A tyrosine on a loop of PaaD, a phenylacetic acid degradation protein from Alphaproteobacteria, marks the site addressed here, with a methionine and a pair of aspartates just beyond it. The binder is a helical miniprotein of 66 residues. All structures and binding effects described below come from computation, and none is a laboratory measurement.

Target sequence: MENKVTVKQCANALLRNDSCTKNMGIELISVDEGQSVMQMKVRDDMLNGHNTAHGGMIFTLADSALAVACNSYNLPNVAEFCTINFLNPAYMDDILTAHATEVHQQGRNGLYDIHVFNQDKLKIAEFRGKTRQIKGQLVKTD

Starting binder sequence: SIAGMSIEEKRRLVEALYAAGAIDDKRLQMLMQLLERAEDGDRQAAAVAVRKLQLYVAEYRKRQQQ

Backbone model:
Amino acid sequence: MENKVTVKQCANALLRNDSCTKNMGIELISVDEGQSVMQMKVRDDMLNGHNTAHGGMIFTLADSALAVACNSYNLPNVAEFCTINFLNPAYMDDILTAHATEVHQQGRNGLYDIHVFNQDKLKIAEFRGKTRQIKGQLVKTD
Amino acid sequence: SIAGMSIEEKRRLVEALYAAGAIDDKRLQMLMQLLERAEDGDRQAAAVAVRKLQLYVAEYRKRQQQ
């Protein structure tokens, strides 16, 4: 199995130099083929003018889950089109968990659903991402 | 229980937590805004306020036991 690239090796390669994910405190909880779970605590510097979690911070959490899930096959993928619906507000000290699941794969195009929940299992957001495979490998085998 | 407290009792709890140093100015502001919305009939804000108060009381009590 040492010659086979694992989903965890792909996730580590993707995240190793991702200063955005690191600085936001977004953490990898789990990864599997086409699946990921990412988690973030809402800090006081992530709040909008209504004193709830800024939509951009929630978007970045969901996007990180998309990125880990779609890159789990050691085939590089980038986001091409994403939509988000904000369903319930999140507040300071909330723990937000993003669950990414592959919905469809056809050729170089992937489709993923990401659901974001708080610590009380309340759904905060729904995110759908379309991805496109690009050339190369995340973890080089040669 | 915190869920069974009146809005005014919850406000007094928020003030007590603040005076004890268990929560800072930003947490105080958030809780008071949630309680104001709860008083105006926002049931989700009421539930969030209860959950936050439960969290902060539990954290404070753990700190006192160290």
């Amino acid at each position: 199995m040492e010659n086979k690239v694992t989903v965890k090796q792909c996730a580590n390669a993707l995240l190793r130099n991702d200063s955005c994910t690191k600085n936001m405190g977004i953490e990898l909880i789990s990864v599997d083929e086409g699946q990921s779970v990412m988690q973030m605590k809402v800090r006081d510097d992530m709040l909008n003018g209504h004193n709830t979690a800024h939509g951009g911070m929630i978007f970045t959490l969901a996007d990180s889950a998309l990125a880990v899930a779609c890159n789990s096959y050691n085939l590089p993928n980038v986001a091409e089109f994403c939509t988000i619906n904000f369903l319930n507000p999140a507040y300071m000290d909330d723990i937000l968990t993003a669950h990414a699941t592959e919905v469809h794969q056809q050729g170089r195009n992937g489709l993923y659903d990401i659901h974001v929940f708080n610590q009380d299992k309340l759904k905060i957001a729904e995110f759908r991402g379309k991805t496109r495979q690009i050339k190369g490998q995340l973890v080089k085998t040669d | 229980s915190i869920a069974g407290m009146s809005i005014e009792e919850k406000r007094r709890l928020v003030e007590a937590l603040y005076a004890a140093g268990a929560i800072d100015d930003k947490r105080l502001q958030m809780l008071m805004q949630l309680l104001e919305r709860a008083e105006d009939g926002d049931r989700q804000a009421a539930a969030v306020a209860v959950r936050k108060l439960q969290l902060y009381v539990a954290e404070y009590r753990k700190r006192q036991q160290q």

In the starting model, the binder's second and third helices meet the target around Y91, M92, D93 and D94, and also reach target N51 and D120. Each trial is made from, and compared with, the best design so far, called the parent sequence.

Trial 1 makes the changes M30L and Q33Y in helix 2, where M30 rests against target Y91 and Q33 hydrogen-bonds to target N51. Predicted binding is reduced, and the variant cannot be placed reliably. Branched leucine may fit less well than methionine, or tyrosine may be too bulky to replace the amide.

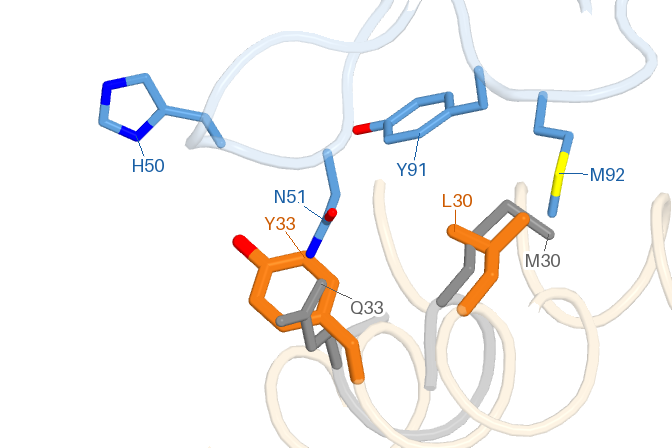
M30L and Q33Y near target N51, Y91 and M92, with old side chains gray, new ones orange and target residues blue. Here and below, any dashes link polar atoms that lie close in one sampled model; the text follows the consensus of the predictions, so the two can differ.

Trial 2 combines R37D in helix 2 with K52M in helix 3. R37 hydrogen-bonds to target Y91, while K52 bonds to the backbone of target M92 and forms a salt bridge with D94. The pair is strongly disfavored by the calculation, and no dependable pose emerges. Methionine can make neither of the lysine's bonds, and the new aspartate may be unwelcome at an acidic site.

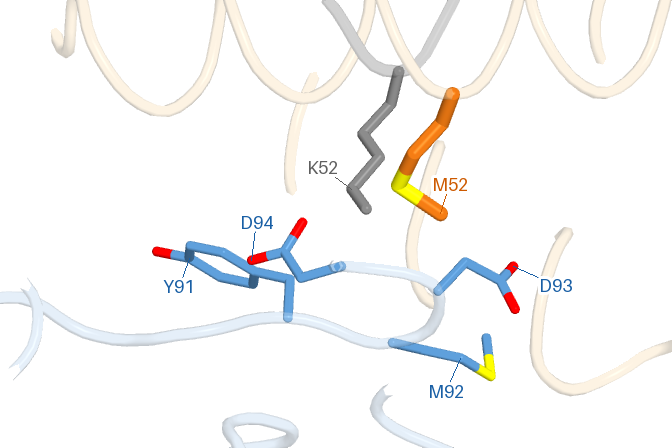
K52M beside target Y91, M92, D93 and D94.

Trial 3 introduces L34M in helix 2 and V48Q in helix 3, replacing residues that both lie against target Y91. The variant outperforms in silico and becomes the parent sequence. M34 and Q48 keep contact with the ring, and Q48 also reaches target L122 and hydrogen-bonds to the backbone of P89, although binder Q44 loses its bond to target N88. Glutamine's length and polar tip plausibly help, but the changes are not separated here.

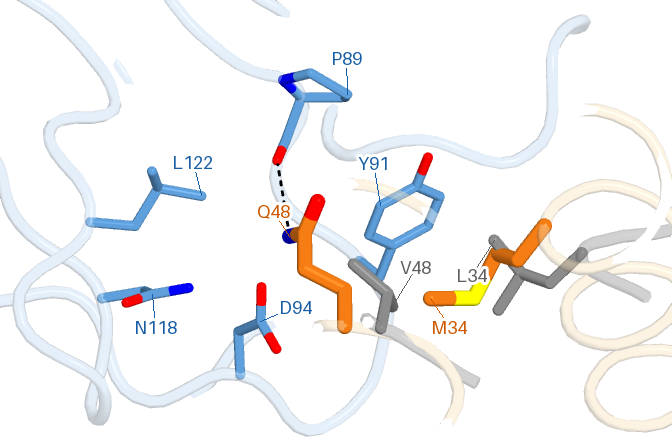
V48Q and L34M near target P89, Y91 and L122.

Trial 4 pairs Q29F with Q48T. Q29 only grazes target N51, whereas Q48 engages P89, Y91 and L122. The changes are expected to reduce affinity sharply. F29 settles against N51, but T48 retains only Y91, suggesting that threonine, though polar, is too short to reach the P89 backbone.

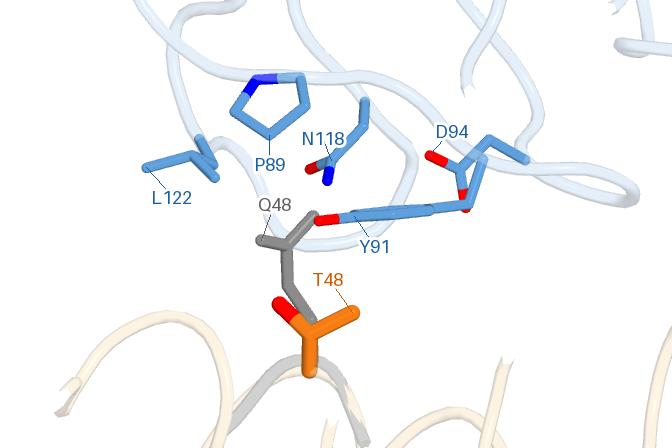
Q48T among target P89, Y91 and L122.

In trial 5, Q48W replaces the same glutamine, and L55N replaces a helix 3 leucine that brushes target D93. The variant underperforms in silico by a wide margin, leaving its placement uncertain. Tryptophan may crowd the space between target Y91 and L122, and asparagine may also weaken the helix.

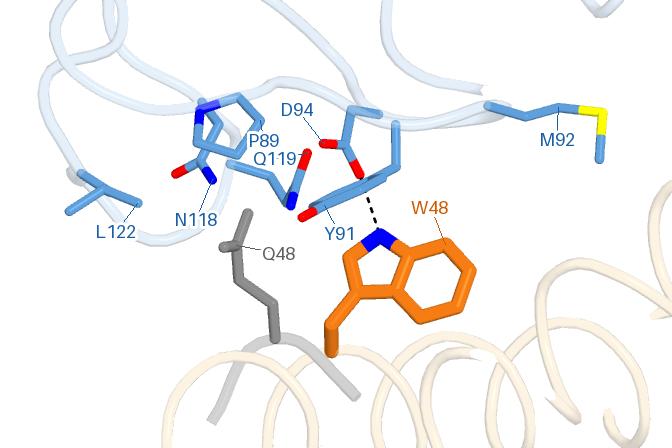
Q48W near target P89, Y91 and L122.

Trial 6 tests R27S and Q48R. R27, in helix 2, lies along target M92 and forms a salt bridge with D93, and Q48 bonds to the target P89 backbone. Predicted binding is greatly reduced, with no trustworthy pose. Serine lacks arginine's reach and charge, while arginine at 48 may be too long for glutamine's place.

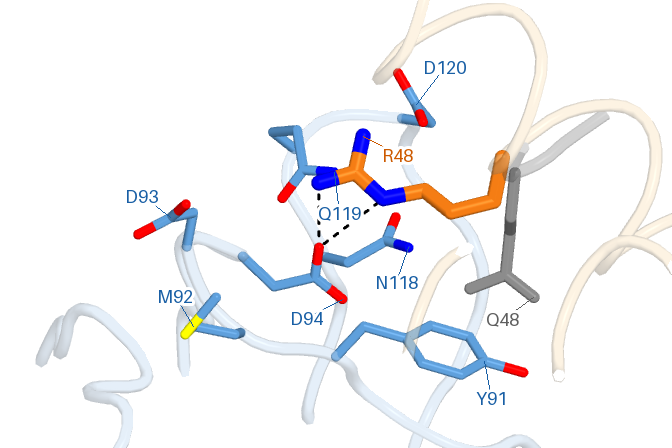
Q48R near target Y91, D94 and D120.

Trial 7 brings together R27W and Q44E, exchanging the partner of target M92 and D93 and a helix 3 glutamine that lightly touches target N88 and L122. The calculation strongly disfavors the variant and yields no reliable complex. Both changes make the binder more negative, which probably suits this aspartate-rich surface poorly.

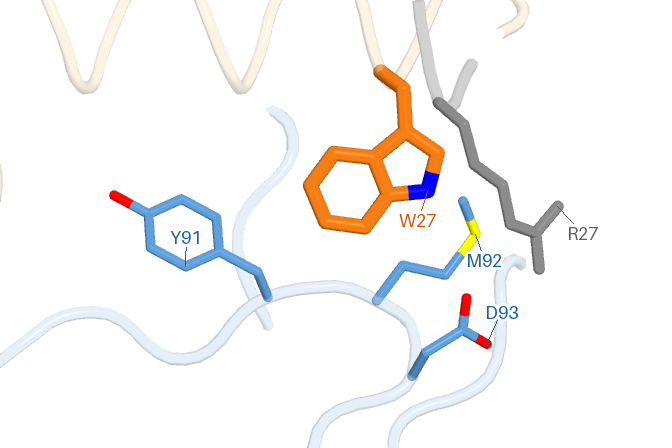
R27W beside target Y91, M92 and D93.

Trial 8 combines G4D, at a loop position without steady target contact, with Q48V, which restores the starting residue in place of the glutamine touching target P89, Y91 and L122. The variant is expected to reduce affinity substantially. D4 stays clear of the target, and V48 keeps only Y91. This points to Q48 as the likely source of the gain in trial 3, although an indirect effect of G4D remains possible.

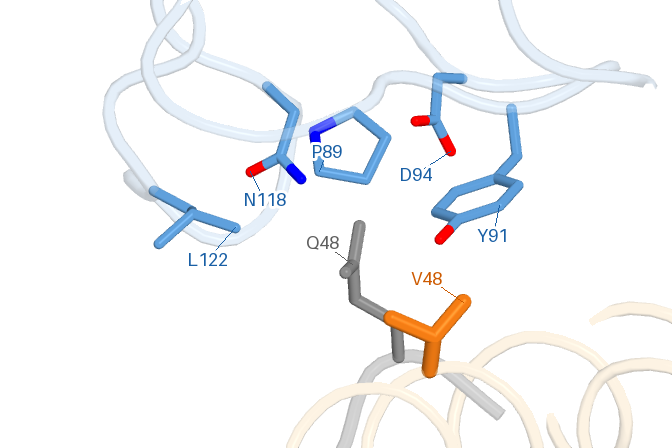
Q48V among target P89, Y91 and L122.

Trial 9 makes R51V and Y56V in helix 3. In the parent sequence, R51 leans on target D120, and Y56 both touches and hydrogen-bonds to target D93. Predicted binding is markedly reduced, and the binder's position is unresolved. Valine offers these aspartates neither a positive charge nor a donor, and it is also a poor helix former.

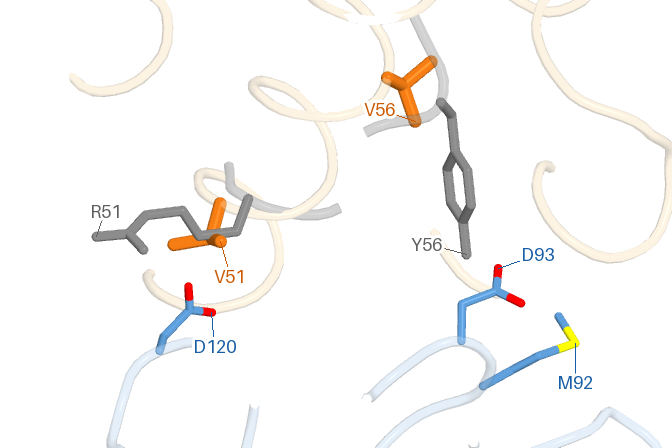
Y56V and R51V near target M92, D93 and D120.

Trial 10 tests R27Y and L55A, replacing the arginine that meets target M92 and D93 and the leucine at the edge of D93. The variant underperforms in silico. Y27 lies against both target residues and hydrogen-bonds to D93, while A55 has no lasting contact. A neutral hydrogen bond may be an incomplete substitute for the salt bridge, though L55A could share the cost.

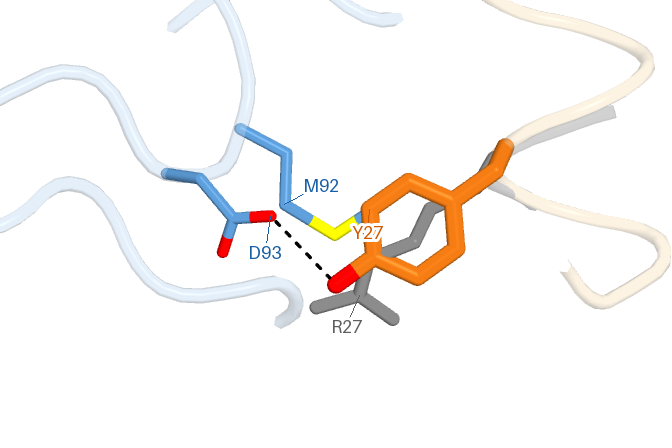
R27Y beside target M92 and D93.

Trial 11 introduces R37H and L55Q, where R37 hydrogen-bonds to target Y91 and L55 skims D93. Predicted binding is essentially unchanged, and the parent sequence is kept. H37 loses steady contact, Q55 still skims D93, and binder Q33 gains a bond to the backbone of target H50. The R37 bond thus seems dispensable or compensated, so its loss alone is unlikely to explain trial 2.

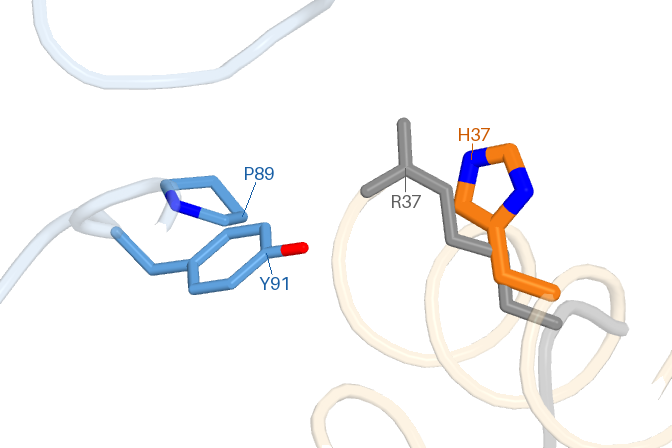
R37H near target P89 and Y91.

Trial 12 makes R12Q and R51K. R12, in helix 1, has no persistent target contact, and R51 rests on target D120. The pair is favored by the calculation and is carried forward. Q12 remains away from the interface, and K51 keeps both the D120 contact and a positive charge. The contacts do not explain the gain.

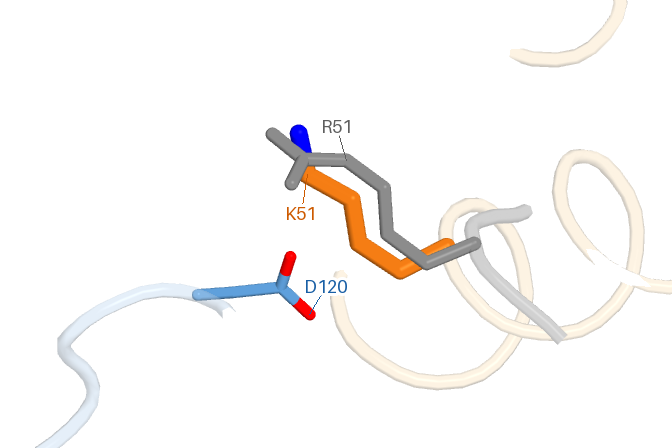
R51K beside target D120.

Trial 13 combines M30I with A46L. In the parent sequence, M30 lies against target Y91 and M92, while A46, in helix 3, has no steady target partner. The changes are expected to enhance affinity, and both are retained. I30 now contacts target N51 and M92, binder K26 gains a hydrogen bond to N51, and binder K52 settles against target Y91. Isoleucine may seat helix 2 more snugly, though L46, still off the interface, could help by stabilizing the binder.

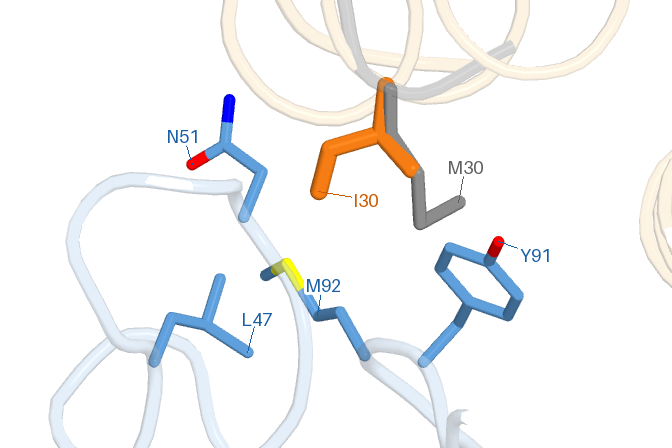
M30I among target L47, N51, Y91 and M92.

Trial 14 pairs K52M with Y56S. K52 engages target Y91, the M92 backbone and D94, and Y56 hydrogen-bonds to target D93. The variant is heavily disfavored by the calculation and has no credible pose of its own. K52M again accompanies a large loss, consistent with a need for the charged amine, but serine is probably also too short to reach D93.

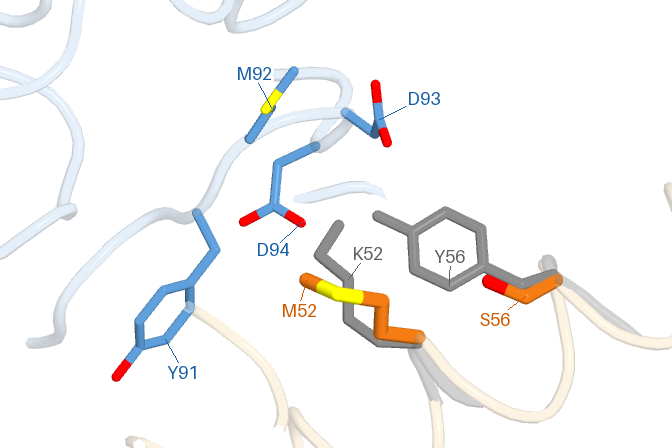
K52M and Y56S near target Y91, M92, D93 and D94, with the variant laid onto the parent sequence's pose.

Trial 15 makes Q48H and K52Q, at the positions that flank target Y91 and bond to the backbones of P89 and M92, respectively. Predicted binding is severely reduced, and the arrangement of the complex is uncertain. Both replacements can donate hydrogen bonds, but histidine may lack the necessary geometry, and glutamine cannot form a salt bridge with target D94.

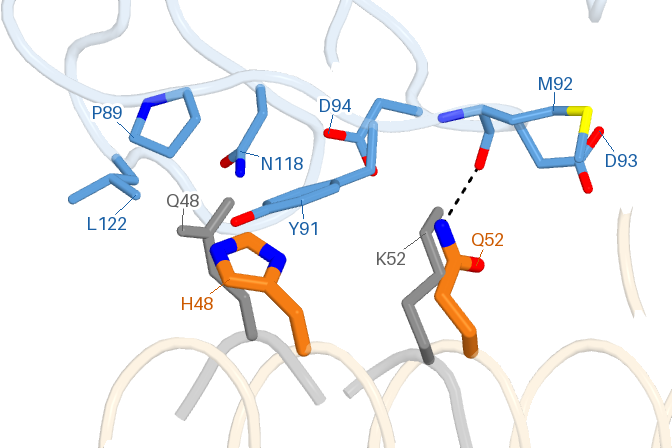
Q48H and K52Q near target P89, Y91, M92 and D94.

Trial 16 tests Q29I and K51Y, where Q29 grazes target N51 and K51 rests on target D120. The variant underperforms considerably in silico. I29 makes no steady contact, and Y51 lies against target Q119 instead of D120. Binder K26 gains contact with target M92 and binder Q48 bonds to D94, but K26 and Q33 lose their bonds to target N51. The binder appears to shift, perhaps through the loss of the charge facing D120.

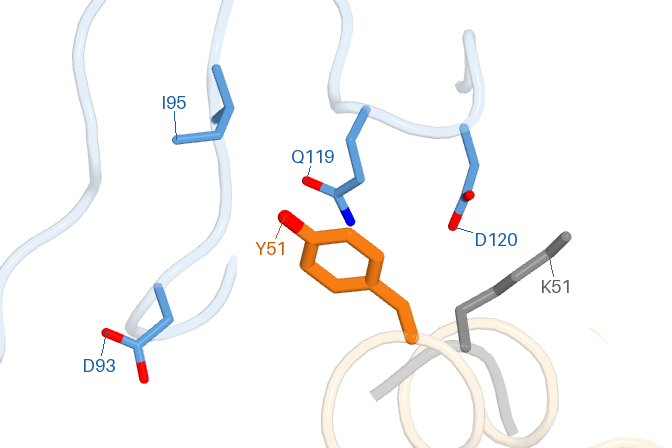
K51Y near target Q119 and D120.

The best design overall comes from trial 13 and carries R12Q, M30I, L34M, A46L, V48Q and R51K. Its interface is modelled with confidence, and its predicted binding is greatly improved over the start.

Final binder sequence: SIAGMSIEEKRQLVEALYAAGAIDDKRLQILMQMLERAEDGDRQALAQAVKKLQLYVAEYRKRQQQ

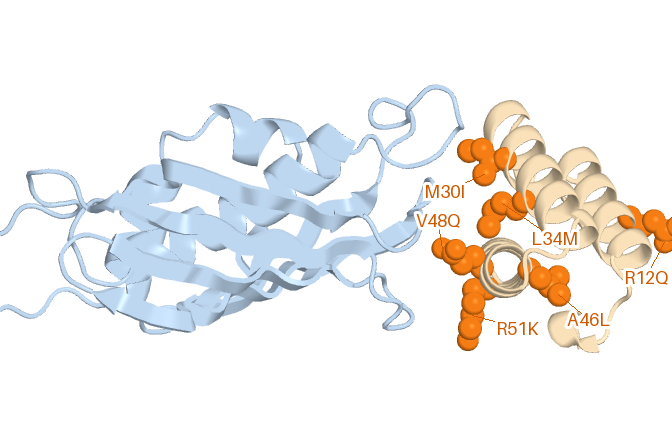
The whole final complex, with the target pale blue, the binder pale orange and side chains that differ from the start as orange spheres.

The predictions favor a binder that surrounds target Y91 with flexible side chains, here M34, Q48 and K52, and bonds to the neighboring backbone. Glutamine is preferred at binder position 48, where it reaches target P89 and L122; variants with shorter, aromatic or charged residues there all fare much worse. The target's aspartates appear to call for long basic or hydrogen-bonding partners: R27 and Y56 for D93, K52 for D94, and lysine or arginine at 51 for D120. Toward target N51, the favored arrangement is a nonpolar I30, which also touches M92, supported by hydrogen bonds from K26 and Q33. Binder positions 37 and 55 seem more tolerant. Because changes come in pairs, these assignments remain inferences, but the calculations argue against adding acidic residues, removing the positive charges at 27, 51 and 52, or shortening Y56.